# Fitting a nanobody to a nuclease-like protein

The surface this nanobody covers is a mix of strand, loop and helix. The target, a nuclease-like protein from the Microgenomates group, presents hydrophobic side chains on its strands, charged loops beside them, and a largely polar helical edge.

Target sequence: MATETIRIDKSTEKVVRIIDGDTFEINGGIKVRLIGIDTPEMKNRNMTIDCFALEAKQKLESLLVGKEVFLIKDVSETDKYGRLLRYAFLGDEMINDTLVKGGYAKISTFPPDVKFKDQLLVSERQARESNSGLWSTCE

Starting nanobody: QVQLVESGGGLVQAEGSLRLSCLVSGDIGNPYAMGWYRQAPGKQREFVARIYFGDDIEYADSVRGRFTISKDNSKKTLYLQMGSLQPEDTAVYYCRLVGVGSYWGQGTQVTVSS

Here is the predicted structure of the unmutated complex.
Amino acid sequence: MATETIRIDKSTEKVVRIIDGDTFEINGGIKVRLIGIDTPEMKNRNMTIDCFALEAKQKLESLLVGKEVFLIKDVSETDKYGRLLRYAFLGDEMINDTLVKGGYAKISTFPPDVKFKDQLLVSERQARESNSGLWSTCE
Amino acid sequence: QVQLVESGGGLVQAEGSLRLSCLVSGDIGNPYAMGWYRQAPGKQREFVARIYFGDDIEYADSVRGRFTISKDNSKKTLYLQMGSLQPEDTAVYYCRLVGVGSYWGQGTQVTVSS
């Protein structure tokens, strides 16, 4: 009798579709909002798409669609809309930071979910100084 | 500047144990993740184990149940306790730290004899 004991893994979640550059859907119809960042909006006031909004959404699609991600919370479980507030990982890559480093997102933090505020600020400054993504394309 | 220094590698017989250490120096802030990777001769570097900032842990299937990752924040040290070692575990083992920057150690050789 041999039983292979699986250690307690944090569950991965399969990404089924991207809603916009900072929001995606996992199995079960559950929406995830990436902590600490804000991407240009796919639908702003007056039916226009913000500059770089499509690029941010497409970047997140290329990174996550069909992948399994590790989702780790800060303090809050959900926002007021019921979306899971998470940092998302592919392996050891934190997607929140990847989007900021690439100029797909600006930092946007709200207490109490501020664990990586300083790190994301560094990444945003680097993206701005290198004219990455939205920092070169948008005014 | 950030440095990662692995130690604890060596020669061990099959079914034996080793404990690897990774001493972290420099200002690393709050890392997103720290982990171990390994590379056998002629193969690509592969994931072994990772601990995330919230202390969630992930293992590769090939080591699950045999290896244990842990950390001691006061000593700035990441550990890999390797048990039930087999010849296929022979590799150079690398420590990795990921945050705003990404860092690798120089590696420590683990050799498991049959």
């Amino acid at each position: 009798m041999a039983t292979e004991t699986i250690r307690i893994d944090k569950s991965t979640e399969k990404v089924v579709r991207i809603i916009d550059g900072d929001t995606f859907e996992i199995n079960g119809g559950i929406k995830v909002r990436l902590i600490g960042i804000d991407t240009p909006e796919m639908k702003n006031r007056n039916m226009t798409i913000d500059c770089f909004a499509l690029e941010a959404k497409q970047k997140l699609e290329s990174l996550l669609v069909g992948k399994e991600v590790f989702l780790i919370k800060d303090v809050s479980e959900t926002d007021k809309y019921g979306r899971l507030l998470r940092y998302a990982f592919l392996g050891d890559e934190m997607i929140n930071d990847t989007l900021v480093k690439g100029g797909y997102a600006k930092i946007s933090t709200f207490p109490p979910d501020v664990k990586f505020k300083d790190q994301l600020l560094v990444s945003e400054r680097q993206a701005r100084e290198s004219n990455s993504g939205l920092w070169s394309t948008c005014e | 500047q950030v440095q990662l220094v692995e130690s604890g590698g060596g020669l061990v017989q099959a079914e034996g144990s080793l404990r690897l250490s990774c001493l972290v120096s420099g200002d690393i802030g709050n890392p997103y993740a720290m982990g171990w990777y390994r590379q056998a001769p002629g193969k690509q570097r592969e994931f072994v184990a990772r601990i995330y900032f919230g202390d969630d842990i992930e293992y590769a299937d090939s080591v699950r149940g045999r290896f244990t990752i842990s950390k001691d924040n006061s000593k700035k040290t990441l550990y890999l306790q390797m048990g039930s070692l087999q010849p296929e575990d022979t590799a150079v083992y690398y420590c990795r730290l990921v945050g705003v920057g990404s860092y690798w150690g120089q590696g420590t050789q683990v050799t498991v004899s049959s």

Residues are numbered sequentially along each chain, without an antibody numbering scheme. Every structure and binding effect here is inferred by computation, not observed. Each variant is built on and compared with the reference, the best design so far. Substitutions are always in the binder.

## The hydrophobic patch and its rim

The predicted consequence of N30->S + F53->H is much weaker binding. In CDR2, F53 lies against the target's I72, Y87, F89, K115 and F116, whereas histidine reaches only K115 and F116. In CDR1, serine keeps N30's backbone hydrogen bond to target Q119 but loses contact with F116. The smaller, more polar ring probably covers the patch poorly, though either change could contribute.

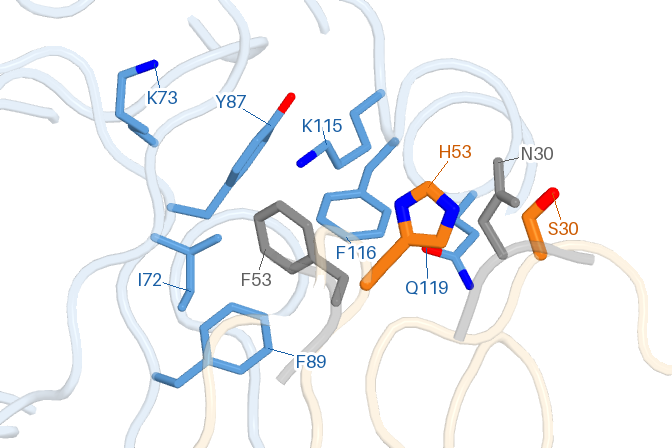
N30->S + F53->H near target I72, Y87, F89, F116 and Q119, with old side chains gray, new ones orange and target residues blue. Each close-up shows one of several predicted models, with close polar atoms joined by dashes; the text follows the consensus of the predictions, so the two can differ.

Y32->V + R50->H leaves the nanobody a far weaker predicted binder. Y32 in CDR1 normally nestles among target F89, M94, F116 and Q119 and hydrogen-bonds to D97, while R50 in CDR2 rests on the target's G91–D92 loop. The variant has no reliable docked position, so the fate of those contacts is unknown.

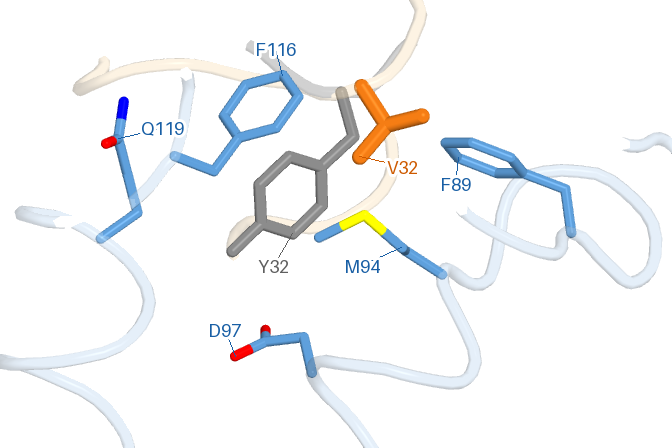
Y32->V laid onto the reference pose, near target F89, M94, D97 and F116.

With Y52->F + E58->Q + V98->A + V100->T applied, binding is presumably enhanced. In CDR2, F52 keeps the tyrosine's contacts with target F70, I72 and F89 but drops its hydrogen bond to the G91 backbone, and Q58 stays on F70. In CDR3, A98 still meets target D92, while T100 only grazes K101, Q119 and V122, which valine engaged more firmly. The contacts do not explain the gain. All four substitutions enter the reference.

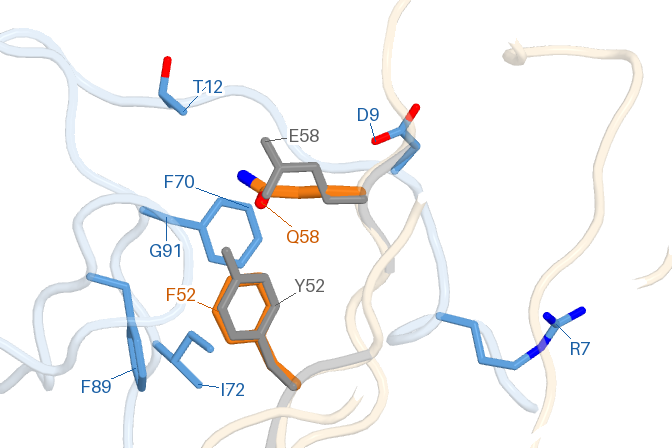
Y52->F + E58->Q beside target F70, I72, F89 and G91.

The expected outcome of G29->L + F52->Y is a complex of about the same stability. Leucine in CDR1 leans on target Q119, which glycine hardly reached, and tyrosine restores the bond to G91. Binder I57 also meets target R7. These extra contacts bring no clear benefit, and the reference stands.

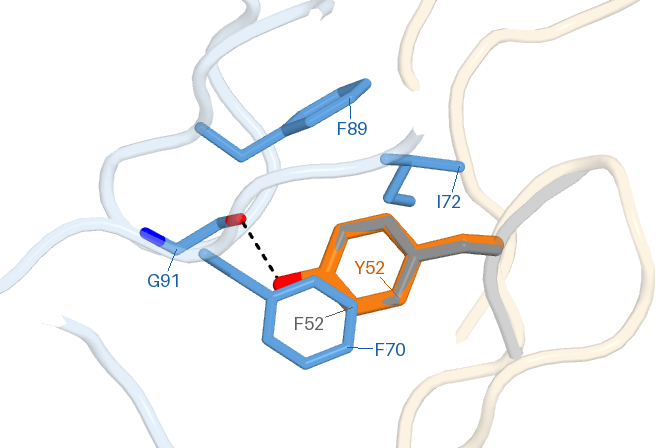
F52->Y among target F70, I72, F89 and G91.

From what the model says, A33->K + F52->M likely diminishes binding sharply. No dependable pose emerges. A33 in CDR1 sits just within reach of target D92, so a lysine might offer a favorable charge but lack room. Methionine also replaces a flat ring on the target's strands with a flexible chain.

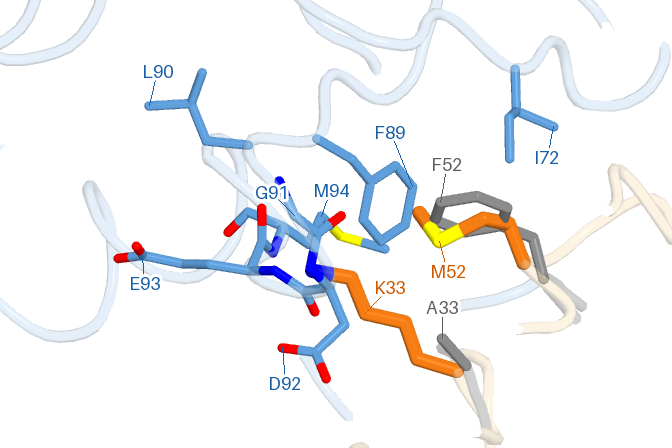
A33->K + F52->M laid onto the reference pose, near target I72, F89 and D92.

## The charged loops and neighboring strands

The computed consequence of F52->Y + D56->A is roughly preserved binding. Alanine in CDR2 gives up D56's salt bridge to target K10 while still touching F70. Tyrosine again bonds to G91, and binder I57 gains contact with target R7 and a backbone hydrogen bond with I8. The salt bridge seems dispensable, or else compensated. The reference is unchanged.

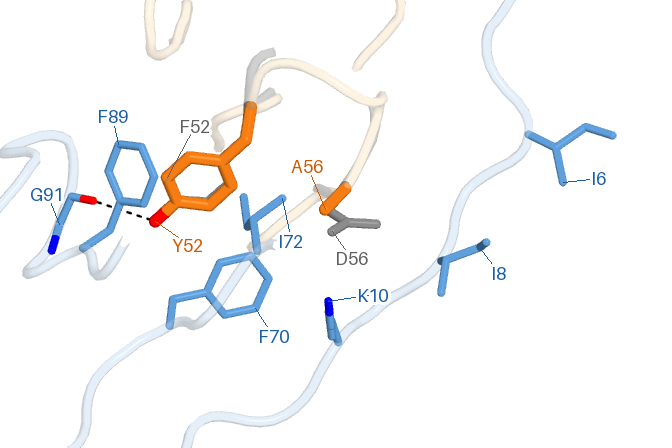
F52->Y + D56->A near target K10, F70, F89 and G91.

Y32->R + R50->K leaves a much poorer binder in the prediction. It cannot be placed on the target with confidence. Arginine brings a charge into the partly hydrophobic site that Y32 filled. Lysine keeps R50's charge, but lacks the flat guanidinium group that may suit the target's G91–D92 loop.

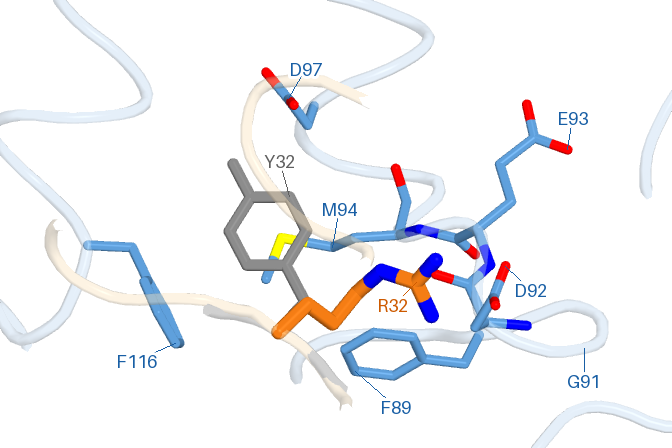
Y32->R laid onto the reference pose, near target F89, D92, M94 and D97.

With P31->I + Y32->I + D56->E + R96->L applied, binding is expected to fall steeply. Again the pose is uncertain. P31 only brushes target F116, but its rigidity may shape CDR1. Isoleucine cannot make Y32's bond to target D97, leucine cannot make the salt bridge from R96 in CDR3 to target D92, and glutamate lengthens the acid facing target K10. No single cause can be isolated.

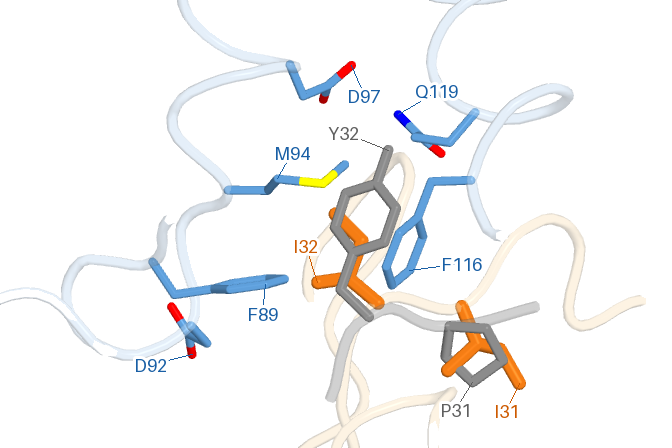
P31->I + Y32->I near target F89, M94, D97 and F116.

The modelled outcome of F52->N + F53->G is a greatly destabilized complex. Asparagine still touches target I72 and F89 but loses F70, and glycine trades all of F53's packing for a backbone bond to target K115. The binder shifts, gaining contacts with target D9, K10 and D92. These apparently cannot replace two rings on a hydrophobic surface.

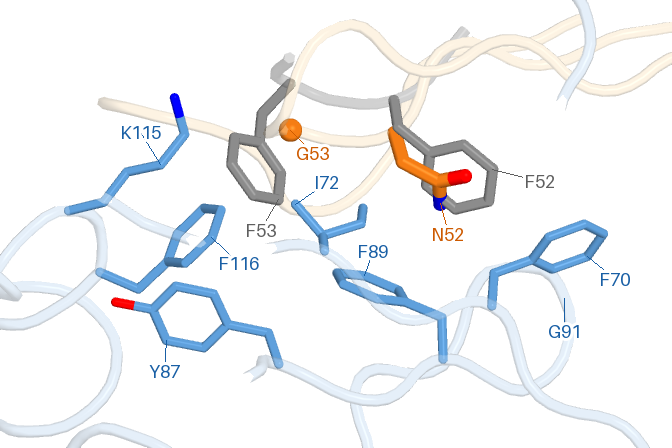
F52->N + F53->G over target F70, I72, Y87, F89 and F116.

## The helical edge and central loop

According to the model, Y32->G + D56->S likely has little effect on binding. Glycine scarcely touches target F89 and F116, and serine loses the bridge to K10. However, the binder resettles: its T100 reaches target M94 and D97, formerly Y32's partners, and its G99 forms a backbone bond with D92. CDR3 may be compensating, so Y32 is not indispensable. The reference is retained.

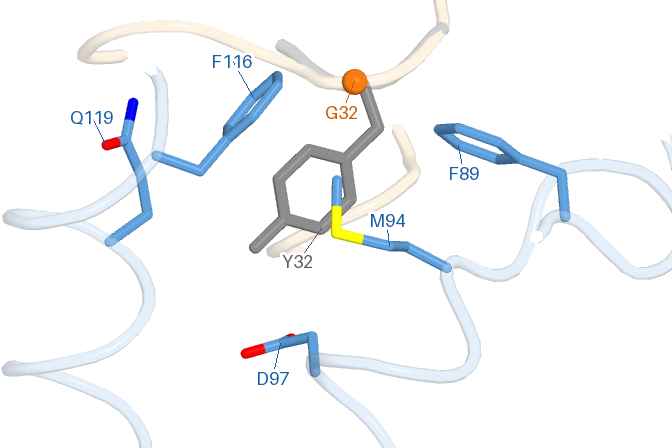
Y32->G beside target F89, M94, D97, F116 and Q119.

The predicted consequence of N30->R + R50->V is greatly weakened binding. Arginine loses N30's hold on target F116 and Q119, and valine hardly reaches G91 and D92. As the pose moves, the binder's Y37 and F47 settle against that loop and its Y32 bonds to the D92 backbone. Meanwhile Y32 leaves target D97 and F53 leaves I72, suggesting a poorer overall fit.

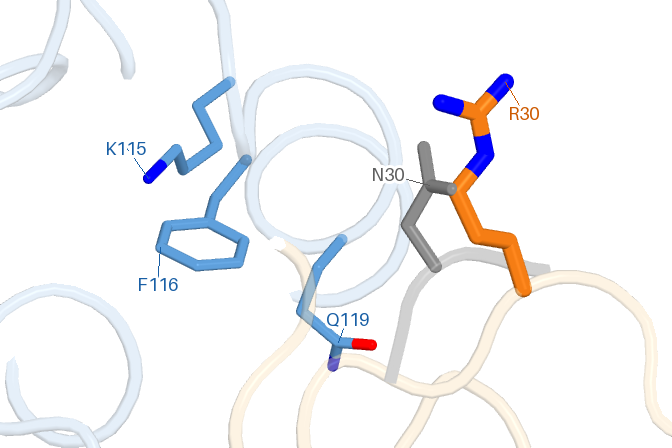
N30->R near target K115, F116 and Q119.

I28->T + G29->F leaves the nanobody a stronger predicted binder. Position 28 makes no lasting target contact before or after. F29, unlike glycine, lies against target D118 and Q119 and forms a backbone bond to Q119. Its broad ring may cover this edge better than the earlier leucine, though threonine could also help by shaping CDR1. Both are carried forward.

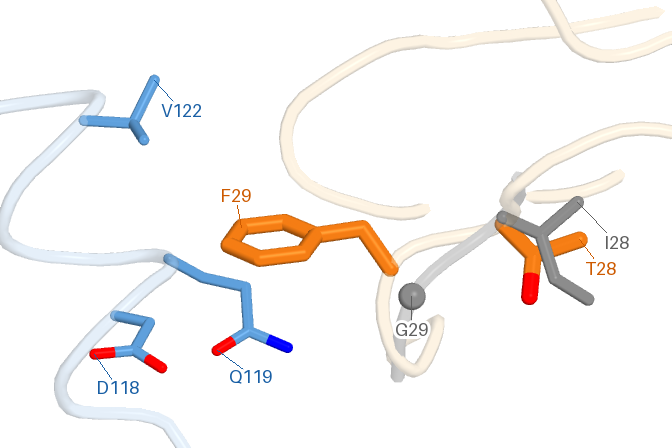
I28->T + G29->F beside target D118, Q119 and V122.

With N30->D + R50->Q + D56->N + A98->I applied, binding is presumably much reduced. D30 keeps the bond to target Q119 and adds a salt bridge to K115, N56 loses the bridge to K10, and I98 stays on D92. Q50 leaves D92 and only skims G91. Since earlier variants tolerate losing the K10 bridge, the missing arginine is a more plausible cause, though unproven.

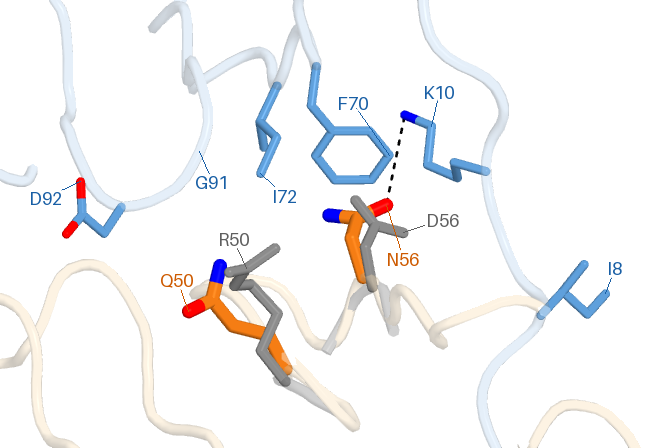
R50->Q + D56->N near target K10, F70, G91 and D92.

## The flanks of CDR2 and CDR3

The computed outcome of I57->T + A98->V is a more stable complex. In the current reference, I57 touches target R7 and pairs with the I8 backbone, and threonine keeps neither contact. The restored V98 sits on target D92 as alanine did, and binder T100 now packs against target V122. A better-seated CDR3 might explain the gain, but the contacts leave this open. Both substitutions join the reference.

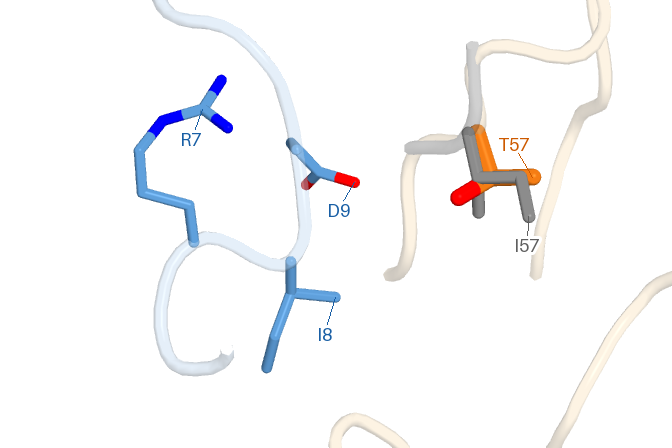
I57->T beside target R7, I8 and D9.

From what the model says, R50->S + F52->V likely weakens binding severely. No trustworthy pose is found. The shorter side chains would probably struggle to cover what R50 and F52 do: the target's G91–D92 loop and its F70, I72 and F89.

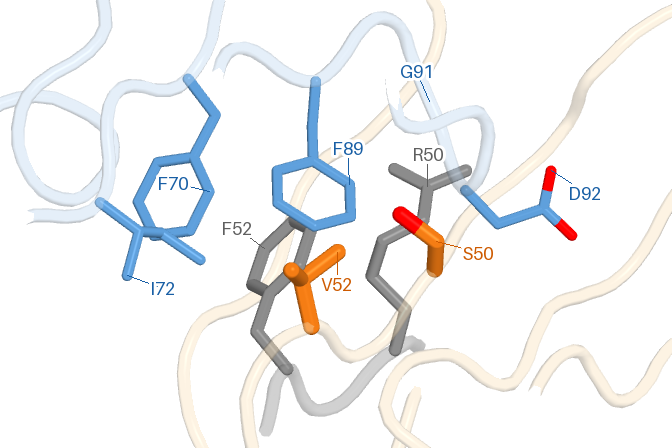
R50->S + F52->V laid out near target F70, I72, F89, G91 and D92.

## What this surface asks for

The best design carries I28->T + G29->F + Y52->F + I57->T + E58->Q + V100->T, with position 98 back at valine. It has a confidently modelled interface and is predicted to bind far better than the start.

Final nanobody: QVQLVESGGGLVQAEGSLRLSCLVSGDTFNPYAMGWYRQAPGKQREFVARIFFGDDTQYADSVRGRFTISKDNSKKTLYLQMGSLQPEDTAVYYCRLVGTGSYWGQGTQVTVSS

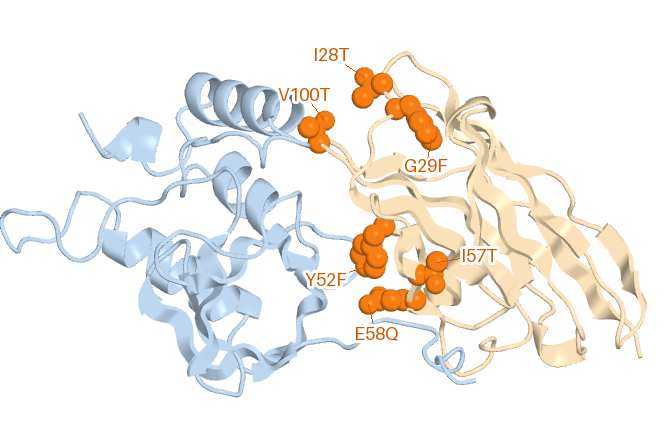
The final complex, with the target pale blue, the binder pale orange and side chains that differ from the start as orange spheres.

The predictions favor aromatic rings over the target's hydrophobic patch: phenylalanine or tyrosine at binder position 52, and phenylalanine at 53. Around target D92, they favor keeping the binder's R50, the salt-bridging R96 and the hydrogen-bonding framework residue Y37, with small side chains at 33 and 98.

At the helical edge, the favored binder has N30 bonding to target Q119, Y32 bonding to D97 and T100 bonding to K101. F29 paired with T28 also helps in the prediction. Binder position 56 looks more forgiving, with its bridge to target K10 apparently optional.

The main things to avoid are replacing R50 or N30 and removing the rings at 52 and 53. Variants with valine, isoleucine or arginine at 32 also fare badly, although one with glycine holds up in a shifted pose. Every such change comes with other substitutions, so these are patterns in the predictions rather than isolated effects.